# Shaping a nanobody to an HSP20-like chaperone

This site poses a mixed chemical problem: aromatic rings and leucines that favor burial lie beside charged side chains and backbone groups that need water or a polar partner. The target is an HSP20-like chaperone from a chytrid fungus (Chytridiomycota incertae sedis), possibly one domain of a larger protein, and the binder is a nanobody. Every structure here is computed, and every gain, loss or tie is an estimate rather than a measurement.

Target sequence: MLAPTVLWAQRTNEIFITIDLMDIENPTVNLTAEKLYFQGRSLGKDYEVELKFFNKIDPEASKQSITPRNAFFILIKEEKEKEYWPRLLEAKGKLHYLKTDFGRWKDEDDDDDVPNPMEGLDFSQVS

Starting nanobody: QVQLQESGGGLVQPGGSLRLSCIASGRTFSIDAMGWFRQVPGKERTFVSGIGLDDGDTYYVNSVKGRFTISRDRAKNTVYLQMNSLKPEDTAVYYCAALGGNRPPKYWGQGTQVTVSS

Predicted complex (target, then binder):
């Protein structure tokens, strides 16, 4: 099992996560308040990742979209109108698979509320 | 705390080159990537290029691929942005940021002006 590249960015009330795999087959997604688990097959290889979050999200309000380009998640933070999370994951260390989604990045002082769409957009591919 | 110091901006003609530098100092063990963003007045700051300080992986926005090259000197916690074949649309204030995969961009420089004009 390989770890996929995971891109992420945040807003005041949301977290965006992209699993950077094309043409995902047989996906398994388990989302709880504390973690996102993903497993799937892409281009003949099997991938798996577990993201144990720094703080809690609301899985019932959160959305996902798996397309030929990627698996995209909009996760809703459980606590609203709080400062940005200091990191995505509970673990403090560096993680080789985890990258900043620069296309969706927004400074905390510039943040606006963003509607939670049914389908994900991948700004990292548009810029 | 991490402090970022940028240099290398200026005025050049279209087709010209500039090299930006950014030195990180302070508690640099807390960062694992550095990057460049740019801002045109009245618009949001946008990503230009980034580099992992440990792995050396590079990232570019499509509009600068083939023209800009980011590099690092890991021993000095310094990154460079070599900007070749500059166009008027590259005119902006360029900001250095310290960022990380598990951490959002948190530290910013003051910016350096790049102006591409005949």

Numbering runs sequentially along each chain, without an antibody scheme, and all mutations are in the binder. Initially, its CDR1 loop meets target K94, CDR2 meets target K99, and CDR3 reaches target W8 and the loop around L88. Framework aromatics cover target F102 and W105. Each candidate is built from the running best and compared with it.

## CDR1 and CDR3 around the target's lysines

The first candidate combines D32->N in CDR1 with G101->D in CDR3, and predicted affinity falls. Originally, D32 rests against target K94 and the G101 backbone hydrogen-bonds to target W8. The variant has no reliable pose, so its contacts cannot explain the loss.

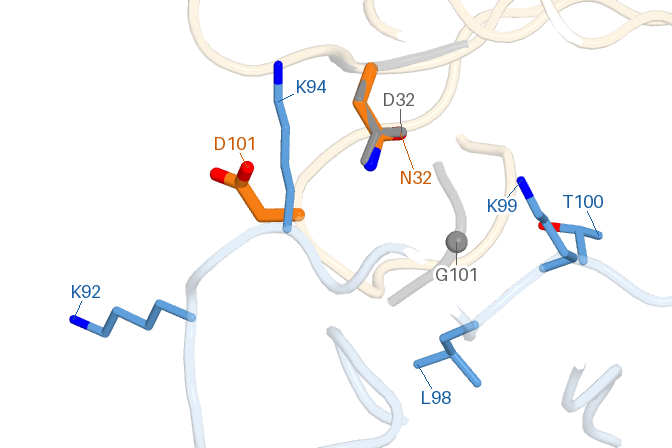
G101->D and D32->N overlaid on the earlier pose near target K94, L98 and K99, with old side chains gray, new ones orange and target residues blue. Throughout, dashed lines are the polar contacts of just the one model drawn; the discussion ignores those that don't recur across predictions.

With L99->W and G101->S, both in CDR3, the design is predicted to bind better and becomes the running best. Tryptophan takes over leucine's contact with target F102. Serine keeps the bond to target W8, touches target L98 and hydrogen-bonds to its backbone. A broader ring and an added hydroxyl could both help, although binder E44 loses its salt bridge to target K106.

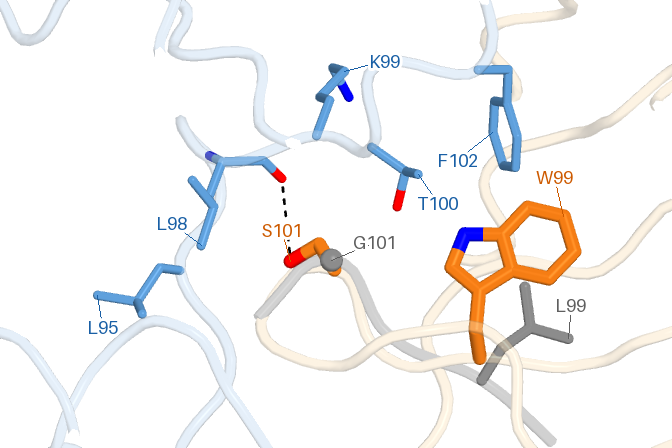
G101->S and L99->W beside target L98, T100 and F102.

Pairing D32->N with P105->A in CDR3 is expected to reduce affinity sharply. The proline had lain against target W105, and alanine offers less surface and rigidity. Without a trustworthy pose, however, the cause stays open.

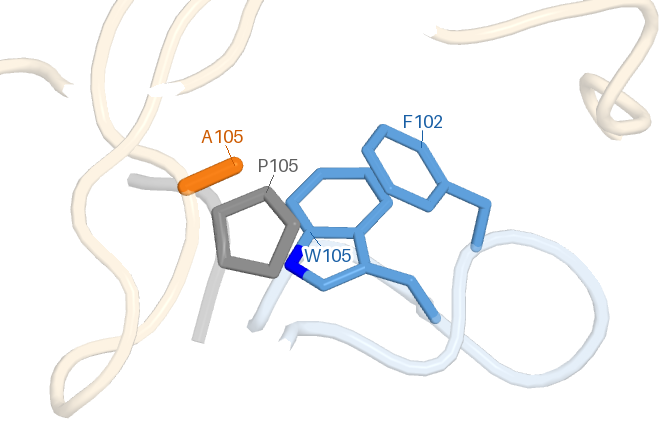
P105->A near target F102 and W105.

F29->Y in CDR1 with S101->Q underperforms badly in silico. F29 only grazed target K94, whereas S101 bonded to the backbone of target L98. Glutamine may be too long there, but the model again cannot place the binder confidently.

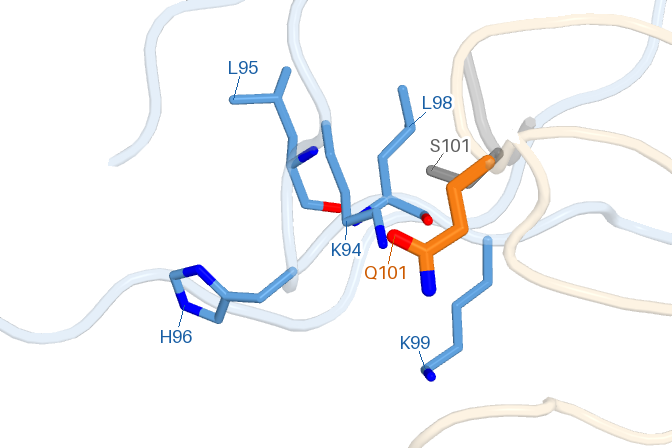
S101->Q near target L95, L98 and K99.

## The surface around target T100 and F102

Predicted affinity rises steeply with A33->Q in CDR1 and G52->Y in CDR2, and both are carried forward. Neither original residue had a steady contact. Now Q33 hydrogen-bonds to the side chain and backbone of target T100, while Y52 bonds to that backbone and lies against target K99 and F102. The pose shifts, and binder D57 and Y59 lose their polar links to target K99. Filling unused space while pairing polar groups probably outweighs that cost.

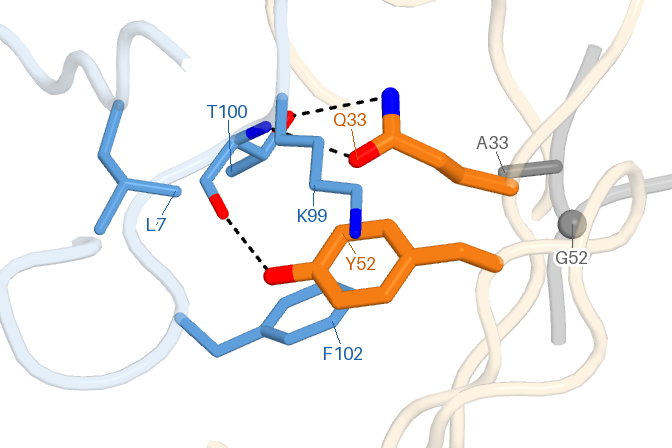
G52->Y and A33->Q with target K99, T100 and F102.

G50->I and D57->W, both in CDR2, make binding far less likely, by the model. Isoleucine turns a glancing contact with target F102 into packing, and tryptophan reaches target K99, which D57 no longer held. Yet binder S101 loses its bond to the target L98 backbone, suggesting that added bulk here disturbs CDR3.

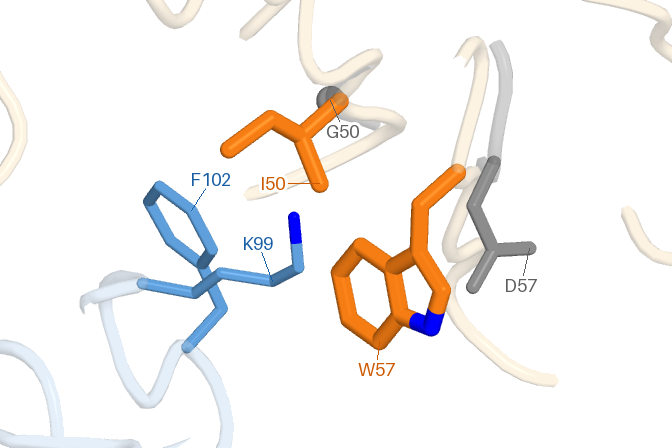
G50->I and D57->W beside target K99 and F102.

## The edges at target R87 and K94

The candidate carrying F29->N, G50->S and, in CDR3, R103->M is predicted to bind much worse. Position 29 loses the backbone bond it now makes to target K94. S50 presses against target F102, but binder Y59 leaves that ring. Methionine merely brushes target R87, where arginine had packed. No single mutation can be blamed.

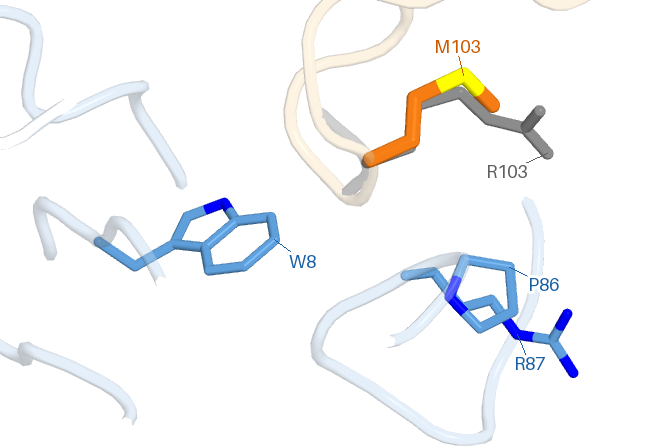
R103->M near target W8, P86 and R87.

I31->V and D32->E in CDR1, together with R103->E, outperform the running best in silico and replace it. Position 31 gives up a faint contact with target K94, while E32 stays against that lysine. E103 only skims target R87 and forms no salt bridge, so any benefit there may come from easing repulsion between arginines. Binder D54 also gains a salt bridge to target K99.

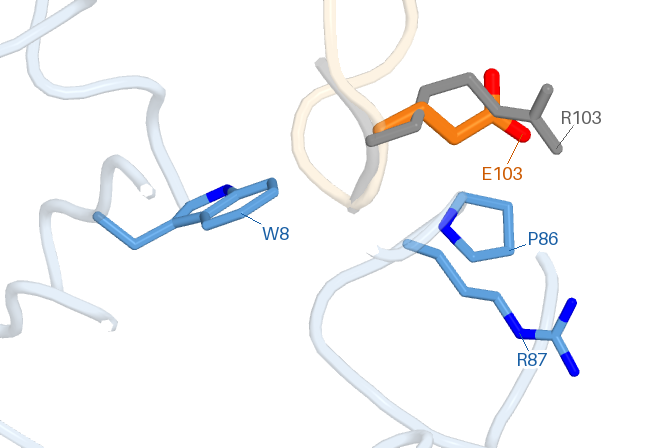
R103->E facing target W8, P86 and R87.

The lone reversion E32->D is expected to enhance affinity, and it is kept. Either acid lies against target K94, so the differences appear elsewhere. The D54 salt bridge goes, but binder S101 and N102 gain hydrogen bonds to the backbone of target L95 and G93, respectively. The shorter acid may let CDR3 settle more closely.

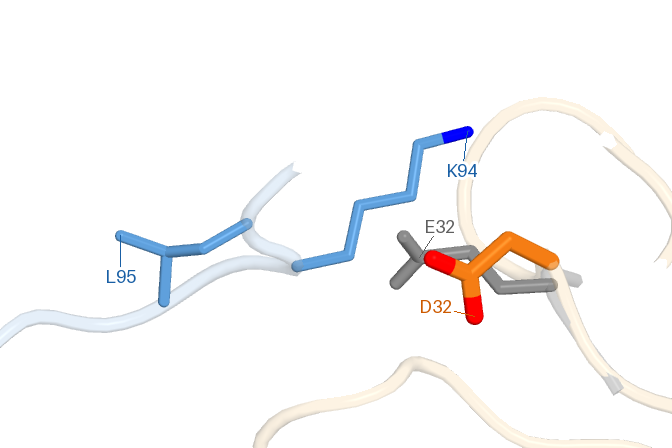
E32->D beside target K94 and L95.

## CDR3 along the target's backbone

S101->V alone causes a steep fall in predicted affinity. Valine retains the main-chain bond to target W8 and the contact with target L98, but has no hydroxyl to bond with the backbone of target L95 and L98. Burying backbone groups without a partner is a likely cost.

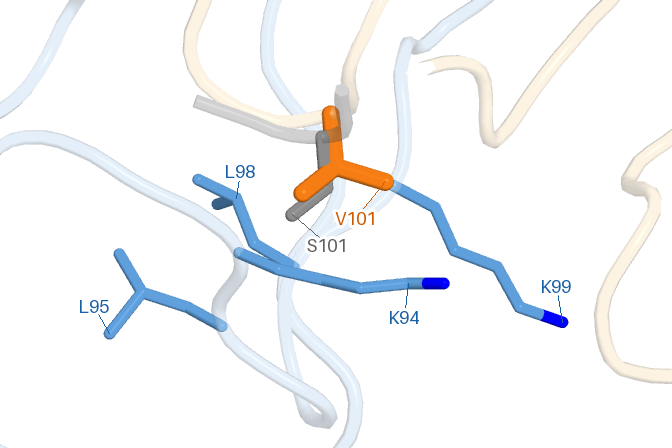
S101->V among target K94, L95, L98 and K99.

Combining V31->Y with the CDR3 mutations W99->Y and P104->L leaves the design far less likely to bind, by the model. Y31 finds no steady partner. L104 extends proline's contact with target P86, adding a backbone bond and reaching target Y84. However, Y99 keeps only target F102, dropping tryptophan's packing and hydrogen bond with target T100. Binder Q33 also loses its bonds to that threonine, which may be the larger problem.

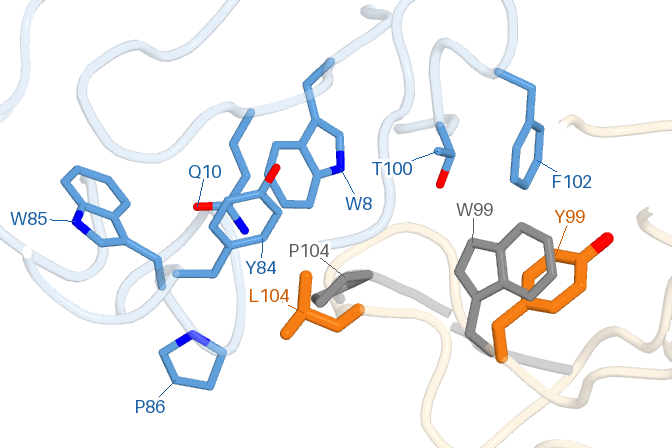
P104->L and W99->Y with target Y84, P86, T100 and F102.

S101->G with E103->D underperforms by a wide margin in silico. Both acids sit loosely near target R87, whereas glycine keeps the bond to target W8 but surrenders serine's hold on target L95 and L98. The contacts point toward the missing hydroxyl, though this pair does not isolate it.

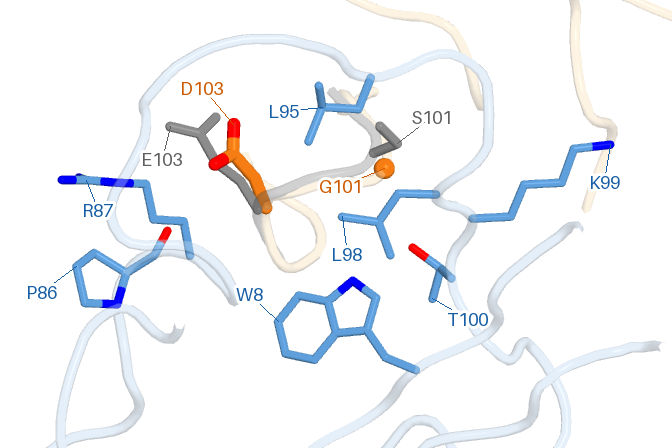
S101->G and E103->D with target R87, L95 and L98.

For I51->M in CDR2 plus S101->W, predicted affinity falls heavily. Position 51 loses only a marginal contact with target F102. Tryptophan abandons all of serine's bonds and lies against target K94 instead, apparently too large for the original niche.

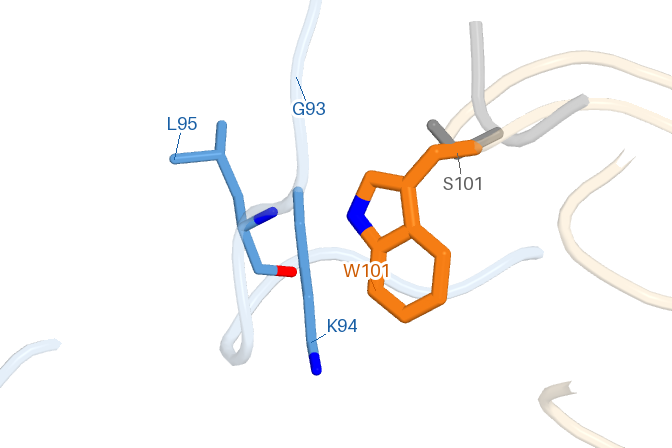
S101->W near target G93, K94 and L95, with the old binder overlaid on the new pose.

Q33->Y with G100->S in CDR3 leaves predicted affinity about level, and the running best stands. Y33 keeps the bond to the target T100 backbone and spreads onto target K99 and F102, but loses the bond to the threonine side chain. Binder Y52 meanwhile lets go of target T100 and F102, so the tyrosines may be trading roles. Position 100 stays peripheral.

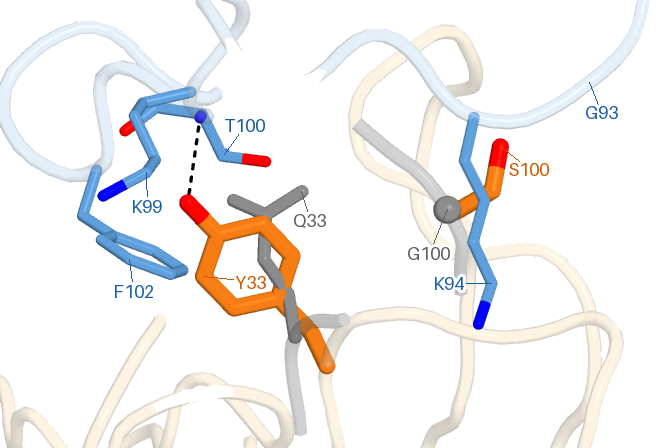
Q33->Y and G100->S with target G93, K99, T100 and F102.

Q33->V with N102->V in CDR3 is expected to reduce affinity greatly. V33 loses glutamine's bonds to target T100. V102 keeps its main-chain pairing with target L88 and still touches nearby leucines, but asparagine's further bonds to the backbone of target L88, L89, A91 and G93 vanish. Nonpolar contact seems a poor substitute for these amides.

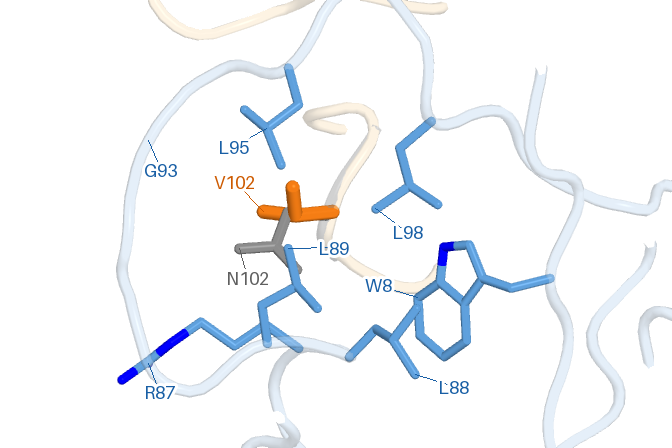
N102->V beside target L88, L89, G93 and L95.

With S101->Y and P104->Y, the design is predicted to bind far worse. Y104 reaches well beyond proline, touching target W8, Q10, Y84 and W105 and adding hydrogen bonds. Y101, however, loses serine's bonds to the backbone of target L95 and L98. The new contacts evidently do not compensate for what is lost.

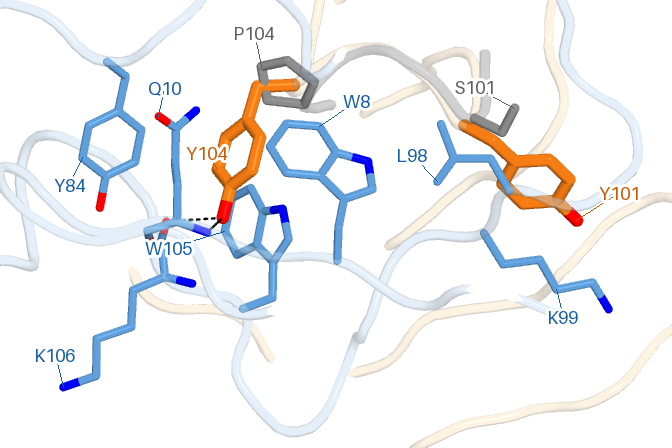
P104->Y and S101->Y with target W8, Q10, Y84, L98 and W105.

S101->T on its own underperforms in silico, though less severely than valine did. Threonine preserves serine's hydrogen bonds and also touches target K99, so the contacts do not explain the decline. Its extra methyl group may strain a tight fit.

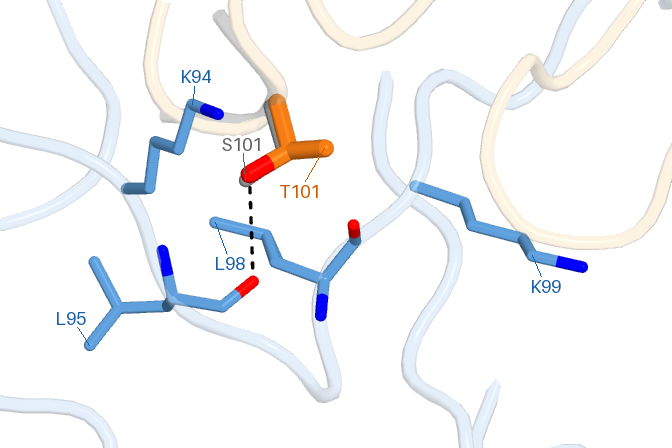
S101->T among target L95, L98 and K99.

Alone, S101->Y sends predicted affinity far down. The ring moves onto target K94, and the bonds to target W8, L95 and L98 disappear. A hydroxyl seems useful here only when held close to the binder's main chain.

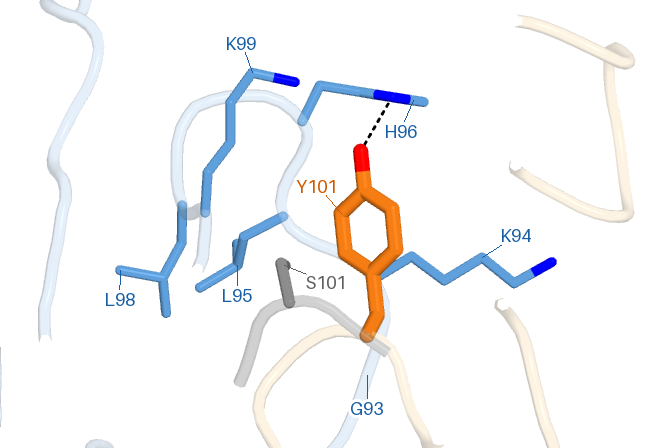
S101->Y near target K94, L95 and L98.

## The whole interface

The overall best is the design reached with E32->D. It carries I31->V, A33->Q, G52->Y, L99->W, G101->S and R103->E, has a confidently modelled interface, and is predicted to bind far better than the start.

Final nanobody: QVQLQESGGGLVQPGGSLRLSCIASGRTFSVDQMGWFRQVPGKERTFVSGIYLDDGDTYYVNSVKGRFTISRDRAKNTVYLQMNSLKPEDTAVYYCAAWGSNEPPKYWGQGTQVTVSS

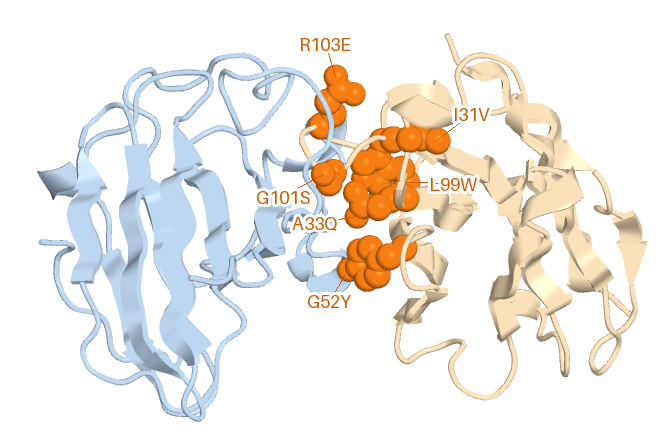
The final complex, with the target pale blue, the binder pale orange and side chains that differ from the start as orange spheres.

The predictions favor precise hydrogen bonding to the target's backbone, surrounded by aromatic packing. The clearest preference is for a small, unbranched hydroxyl side chain, serine, at binder position 101, facing target L95 and L98. Beside it, the amide of binder N102 engages the target loop from L88 to G93.

Binder Q33, Y52 and W99 supply hydrogen bonds to target T100, and the latter two also cover target F102, although tyrosine at 33 appears tolerable. Binder F37, F47 and P105 provide nonpolar surface for target W105. At the edges, the model prefers aspartate to glutamate at binder position 32, and the best design pairs binder D55 with target K99 and binder R45 with target D107.

The predictions argue against bulk, branching or a missing hydroxyl at binder position 101. Less certainly, since these changes came in combinations, they discourage replacing binder N102 with a nonpolar residue, enlarging G50, or placing a positive charge opposite target R87. Extra contacts are a poor bargain in these models when they cost the hydrogen bonds at the center.